Student: The target is an HMA domain-containing protein from Bacteroidota, or possibly one domain of it: MIEVFRTNIDTVKEAAVMAGKLAEKLPGSRINFDLEDCDRVLRVEAAFVCPEEVRGLLLASGYHCERLD

The starting binder is an antibody Fv: VH: QVQLKESGPGLVAPSQSLSITCTVSGLSLTKKSMNWVRQPPGKGLEWLGMIKSNGRARYNSTLKSRLSISKDNSKSQIFLKMNSLQTIDDARYYCVRLANTEEDDDYWGQGTLVTVSA VL: QAVVTQESALTTSPGETVTLTCRSSTGAITPFHVYNWVQEKPDHLFTGLIGASNNRLPGVPARFSGSLIGDKAALTITGAQTEDEAIYFCALGISSQYVFGGGTKLTVL

The two are predicted to dock like this:
Amino acid sequence: MIEVFRTNIDTVKEAAVMAGKLAEKLPGSRINFDLEDCDRVLRVEAAFVCPEEVRGLLLASGYHCERLD
Amino acid sequence: QVQLKESGPGLVAPSQSLSITCTVSGLSLTKKSMNWVRQPPGKGLEWLGMIKSNGRARYNSTLKSRLSISKDNSKSQIFLKMNSLQTIDDARYYCVRLANTEEDDDYWGQGTLVTVSA
Amino acid sequence: QAVVTQESALTTSPGETVTLTCRSSTGAITPFHVYNWVQEKPDHLFTGLIGASNNRLPGVPARFSGSLIGDKAALTITGAQTEDEAIYFCALGISSQYVFGGGTKLTVL
Repeated sequence: MIEVFRTNIDTVKEAAVMAGKLAEKLPGSRINFDLEDCDRVLRVEAAFVCPEEVRGLLLASGYHCERLD
Repeated sequence: QVQLKESGPGLVAPSQSLSITCTVSGLSLTKKSMNWVRQPPGKGLEWLGMIKSNGRARYNSTLKSRLSISKDNSKSQIFLKMNSLQTIDDARYYCVRLANTEEDDDYWGQGTLVTVSA
Repeated sequence: QAVVTQESALTTSPGETVTLTCRSSTGAITPFHVYNWVQEKPDHLFTGLIGASNNRLPGVPARFSGSLIGDKAALTITGAQTEDEAIYFCALGISSQYVFGGGTKLTVL
């Protein structure tokens, strides 16, 4: 299962920190940011992905995301 | 220290194809995305597309059917190909690095003038 | 296709504060959007001012700042100088594409 989000994360350093937090809270997931995309894309790949949980984890760190279709 | 230099044909006959090469120095194409932008004479800027560090391209949706962007990492070159040129495609064409993270900077080439004429 | 709209022309005086705006036809510009500001001077001299939303680029004078004001992206010049007479373009990242505005001609008298 792959879920894709636009985000407001605009630094490589913050994306790396946030990827680490997501991997820790979502064990068994693959986390990837593409900041070369102007939508600042977050991709989450796992057996199950809850978009509401991903949104909450970003918000707890002061970031926003919106699921992309 | 970053330099972007466009090289194009100057004149193109109507309905023919345009090919422009951007030679990049001081910047690694395996790590940085690059953009193509044009400016018709006396008019504003139009984004044509970009190529990501991994080689994936994105295009201006209104021009996508006529555009192809590719690169050769070993030669540090980026290529723009545009088909079916008409006089509306008269412009100065630029190879551009646009900042997309706060660690980035912008870089503009000098641009190359393309005129569509018989 | 999104249309990005800027004031066509603005006039200011040395020492004054002026704000240029950038509006999207697709709706409000939000923190999800990437926006850039670029200055054009004769002869086709382009200088990036603001990149990756509100970040002032290296070497850009501190009088230039980017912000969101209401539903628009804005470029503010605090204490305009005669050398700031130029054309200013915004570019918005929308649906994995950049869209440039039509440009604002700033006159400093």

How does it sit?

Tutor: All structures and binding outcomes here are computed, not measured. Binder residues carry HC or LC, for heavy or light chain, numbered sequentially along each; unprefixed residues are the target's.

The Fv grips an acidic loop. HC Lys52 forms salt bridges with Asp34 and Asp37, HC Ser53 and HC Asn100 hydrogen-bond to Glu36, and LC Tyr98 lies against Cys38. CDR-H3 runs along Asp10 to Val12, while LC Phe32 covers Arg6, Thr7, His64 and Cys65. Each trial is compared with the best design so far, the incumbent.

Student: What does tyrosine in place of HC Glu103 do?

Tutor: Computed binding goes down. This CDR-H3 glutamate rests on Thr11 and hydrogen-bonds to the Val12 backbone. With tyrosine the complex cannot be placed reliably, so the cause is unclear.

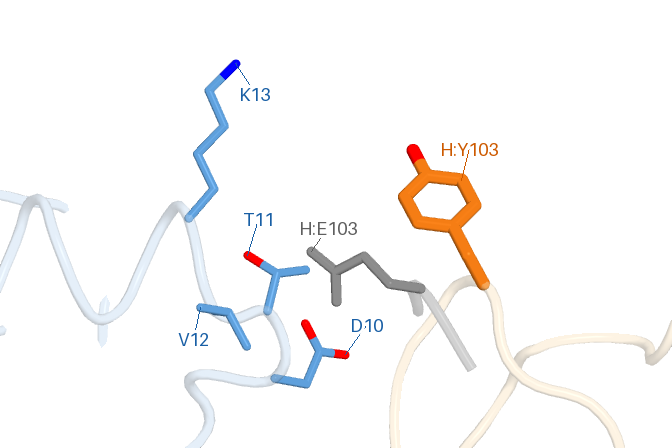
Tyrosine in place of HC Glu103 near Asp10, Thr11, Val12 and Lys13, with the old side chain gray, the new one orange and target residues blue. Only one of the repeated predictions is pictured each time, with dashes for its possible hydrogen bonds; the text follows the consensus of the predictions, so the two can differ.

Student: And aspartate in place of HC Glu103?

Tutor: Predicted affinity is about unchanged, so glutamate stays. The shorter acid makes no lasting contact, which suggests that those with Thr11 and Val12 are dispensable and that tyrosine's bulk or lack of charge matters more.

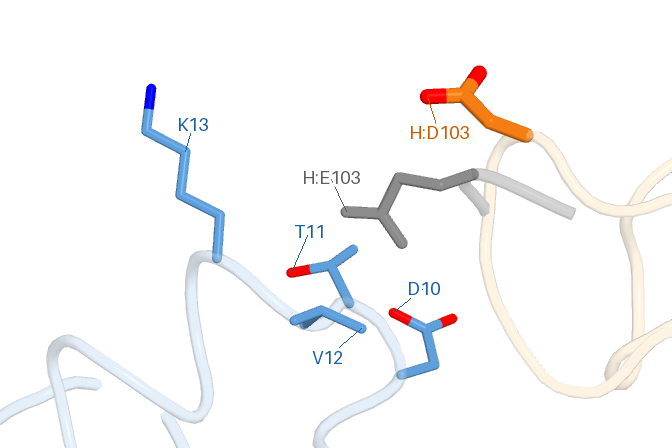
Aspartate in place of HC Glu103, with Asp10, Thr11, Val12 and Lys13.

Student: Leucine in place of HC Asn100?

Tutor: It is level by the score and is not kept. A hydrogen bond to the Glu36 backbone gives way to packing against Glu36 and Cys38, apparently an even trade.

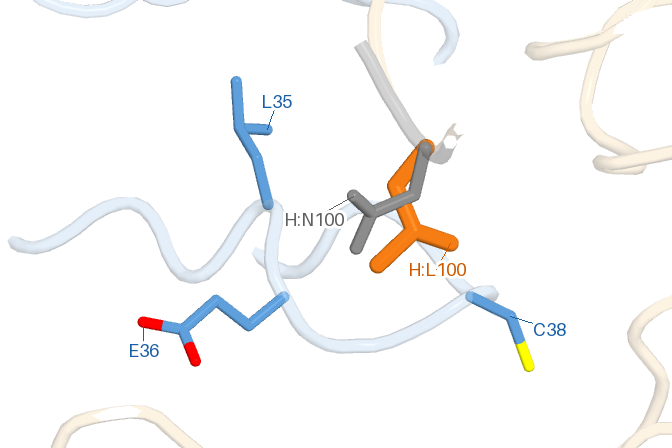
Leucine in place of HC Asn100, with Leu35, Glu36 and Cys38.

Student: What about tyrosine in place of LC Ser53, in CDR-L2?

Tutor: Computed binding holds steady, and the incumbent stands. Serine only grazes Arg40, whereas tyrosine packs and hydrogen-bonds there. However, CDR-H3 loses contacts with Asp10, Thr11 and Leu35, which may cancel the benefit.

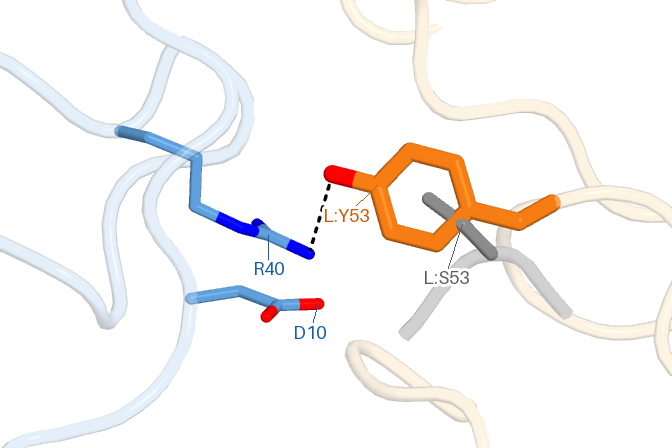
Tyrosine in place of LC Ser53, with Asp10 and Arg40.

Student: Lysine in place of LC Phe32, in CDR-L1?

Tutor: That is predicted to bind more weakly. The ring's packing over Arg6, Thr7, His64 and Cys65 is replaced by no dependable pose. A positive charge beside Arg6 may be unwelcome, but that is only an inference.

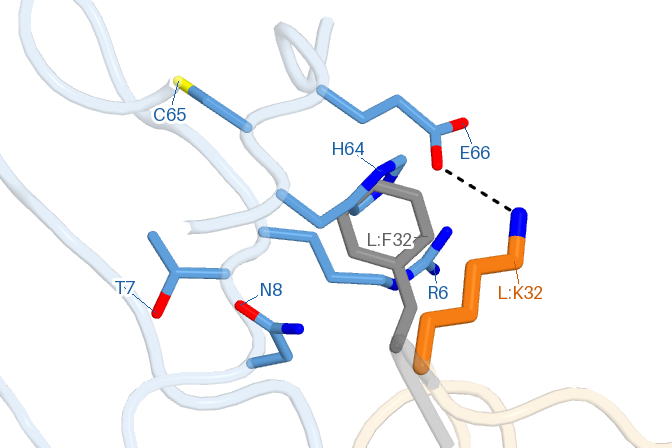
Lysine in place of LC Phe32, with Arg6, Thr7, Asn8, His64, Cys65 and Glu66.

Student: Next door, threonine in place of LC Pro31?

Tutor: A large predicted gain makes this the incumbent. Proline just brushes Asn8. Threonine's backbone hydrogen-bonds to Arg40, and the backbone of LC Ser95 gains a bond to Asp39. Removing proline's rigid ring probably lets CDR-L1 settle against the target.

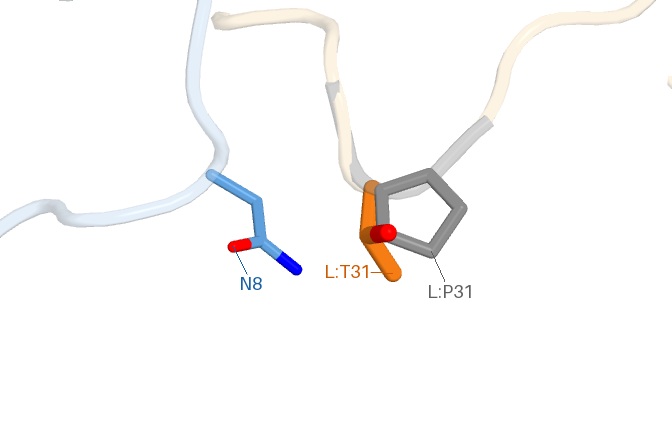
Threonine in place of LC Pro31, with Asn8.

Student: How does glutamate in place of HC Ser53 fare?

Tutor: Predicted affinity decreases sharply. This CDR-H2 serine bonds to Glu36 through both backbone and side chain. Glutamate merely packs there and brings negative charge close to Asp34. HC Ser33 and HC Arg97 pick up bonds to Glu36, but these seem not to offset the repulsion and lost bonds.

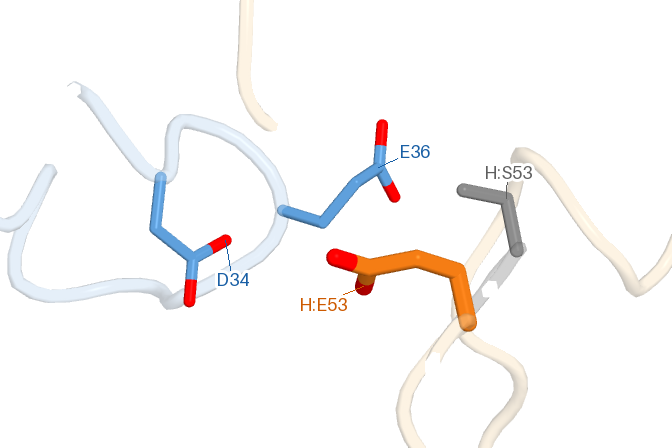
Glutamate in place of HC Ser53, with Asp34 and Glu36.

Student: Serine in place of HC Thr101?

Tutor: It is inferior by the score. Threonine packs against Asp10 and Leu35, while serine, a methyl group smaller, only skims Asp10 and Arg40. LC Thr31 and LC Val34 also lose hold of Arg40, although HC Asn100 gains it. The methyl likely helps seat CDR-H3.

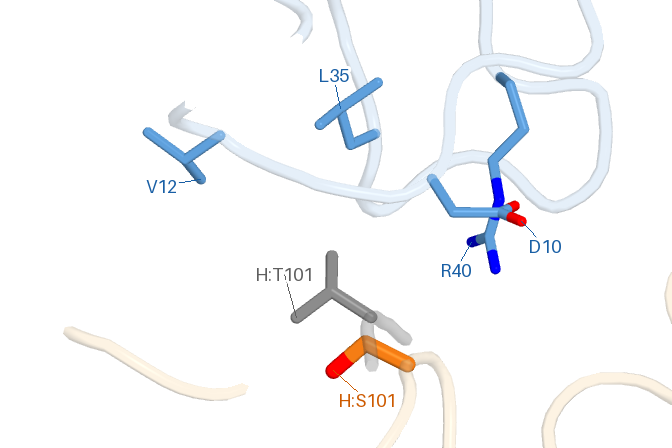
Serine in place of HC Thr101, with Asp10, Val12, Leu35 and Arg40.

Student: And leucine in place of LC Tyr98, in CDR-L3?

Tutor: The result is a predicted loss. Tyrosine lies against Cys38, whereas leucine keeps no stable target contact, presumably because it lacks the reach.

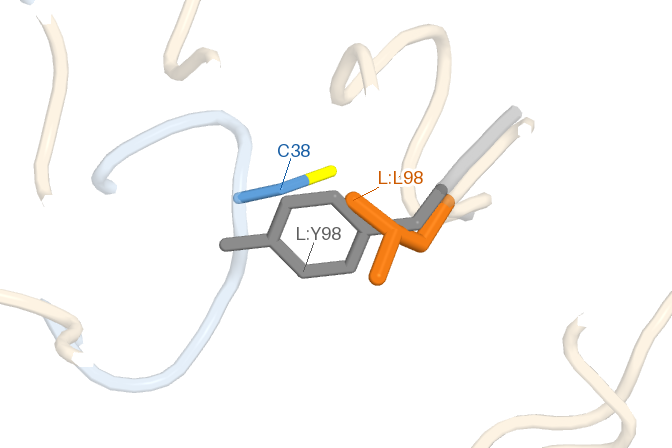
Leucine in place of LC Tyr98, with Cys38.

Student: What happens with histidine in place of HC Ser53?

Tutor: Computed binding goes down. Histidine retains both kinds of hydrogen bond to Glu36 and adds packing, so the local contacts don't explain it. Across the interface, LC Ser95 loses its bond to Asp39; perhaps the larger side chain shifts the fit.

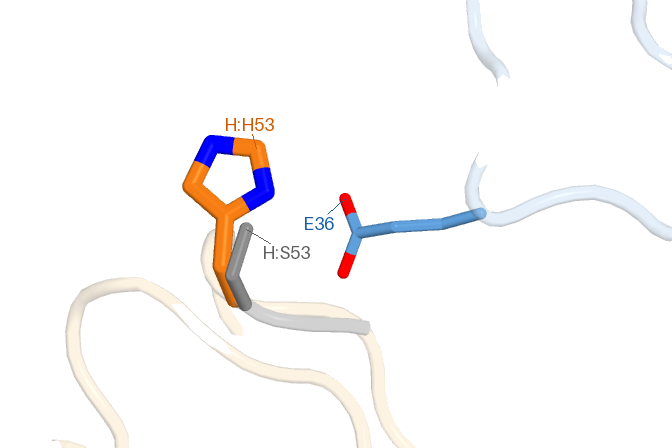
Histidine in place of HC Ser53, with Glu36.

Student: Leucine in place of LC Phe32?

Tutor: It is predicted to bind much more tightly, and joins LC Thr31 in the incumbent. Leucine covers Arg6, Thr7, His64 and Cys65 as phenylalanine does, and adds Asn8. HC Glu102 draws closer to Asp10, though this position's backbone bond to Arg40 and the HC Lys52 salt bridge with Asp37 disappear. A compact, branched hydrophobe seems to fit this patch better than a flat ring.

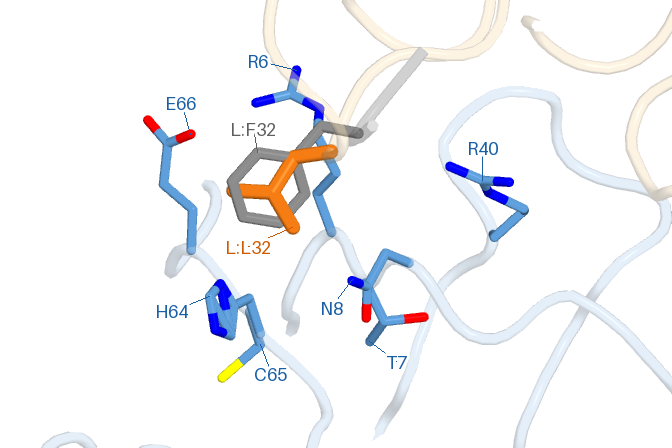
Leucine in place of LC Phe32, with Arg6, Thr7, Asn8, Arg40, His64, Cys65 and Glu66.

Student: How about tyrosine in place of LC Ile94, in CDR-L3?

Tutor: Predicted affinity increases, and the mutation is carried forward. Isoleucine hardly reaches Cys38 and Asp39. Tyrosine packs against Arg6 and hydrogen-bonds to Arg6 and Glu66, plausibly because its hydroxyl can both accept and donate. The salt bridge from HC Lys52 to Asp37 returns, and LC Thr31 bonds to Asn8.

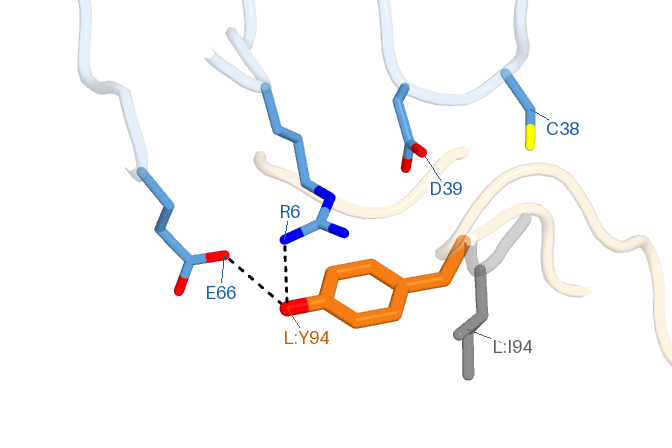
Tyrosine in place of LC Ile94, with Arg6, Cys38, Asp39 and Glu66.

Student: And tyrosine in place of LC Leu32?

Tutor: That design is predicted to bind more weakly. Tyrosine covers much the same patch and adds hydrogen bonds to Arg40 and the Cys65 backbone, but gives up Asn8. LC Tyr94 loses its bond to Glu66, and HC Glu102 and LC Ser53 lose bonds to Asp10. As with phenylalanine, the ring may be too bulky for the best fit.

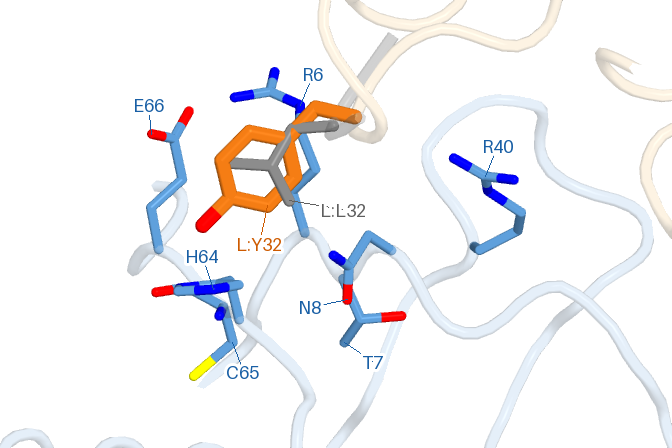
Tyrosine in place of LC Leu32, with Arg6, Thr7, Asn8, Arg40, His64, Cys65 and Glu66.

Student: Leucine in place of LC Tyr94?

Tutor: Computed binding drops. The bonds to Arg6 and Glu66 vanish, and leucine, like isoleucine, only grazes Cys38 and Asp39. The salt bridge to Asp37 goes too. This position appears to need tyrosine's length and polar tip.

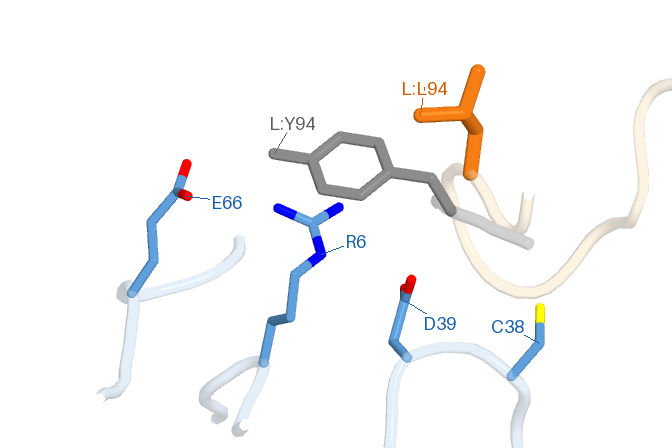
Leucine in place of LC Tyr94, with Arg6, Cys38, Asp39 and Glu66.

Student: Threonine in place of LC Ser95?

Tutor: Predicted affinity is essentially the same, so serine stays. Both residues bond to Asp39 through their backbone, which probably explains why the extra methyl matters little.

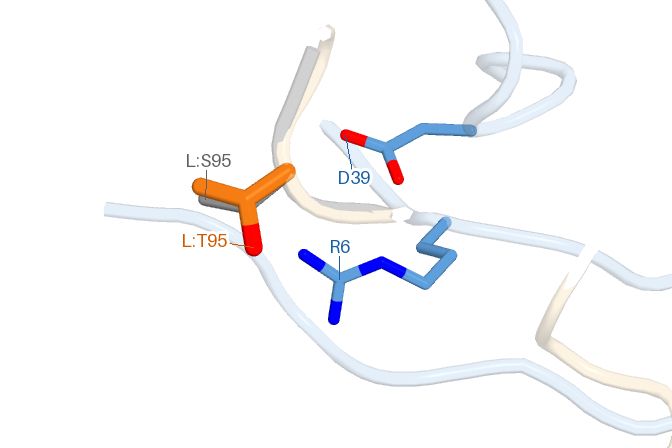
Threonine in place of LC Ser95, with Arg6 and Asp39.

Student: Which design is best overall?

Tutor: The one carrying LC Thr31, LC Leu32 and LC Tyr94. It has a confidently modelled interface and is predicted to bind far more tightly than the start.

Its sequence is: VH: QVQLKESGPGLVAPSQSLSITCTVSGLSLTKKSMNWVRQPPGKGLEWLGMIKSNGRARYNSTLKSRLSISKDNSKSQIFLKMNSLQTIDDARYYCVRLANTEEDDDYWGQGTLVTVSA VL: QAVVTQESALTTSPGETVTLTCRSSTGAITTLHVYNWVQEKPDHLFTGLIGASNNRLPGVPARFSGSLIGDKAALTITGAQTEDEAIYFCALGYSSQYVFGGGTKLTVL

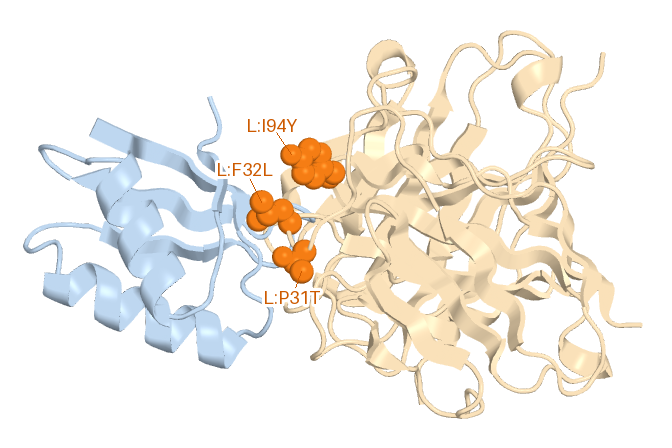
The whole final complex, with the target pale blue, the binder pale orange and the side chains that differ from the start as orange spheres.

Student: So what does this target want from a binder?

Tutor: Around the acidic loop, the predictions favor a small hydrogen-bonding serine at HC 53 for Glu36, threonine at HC 101 against Asp10 and Leu35, and tyrosine at LC 98 on Cys38. HC Lys52 supplies a complementary charge for Asp34 and Asp37, though no trial varies it.

On the neighboring surface, they favor threonine over proline at LC 31, by Asn8 and Arg40; a compact hydrophobe at LC 32, over Arg6, Thr7, Asn8 and His64; and tyrosine at LC 94, linking Arg6 and Glu66.

They disfavor an acid or a larger residue at HC 53, tyrosine at HC 103, lysine or aromatic rings at LC 32, and shorter side chains at HC 101, LC 94 and LC 98. Added contacts deserve caution too, since they bring no predicted gain in several trials where others are lost elsewhere.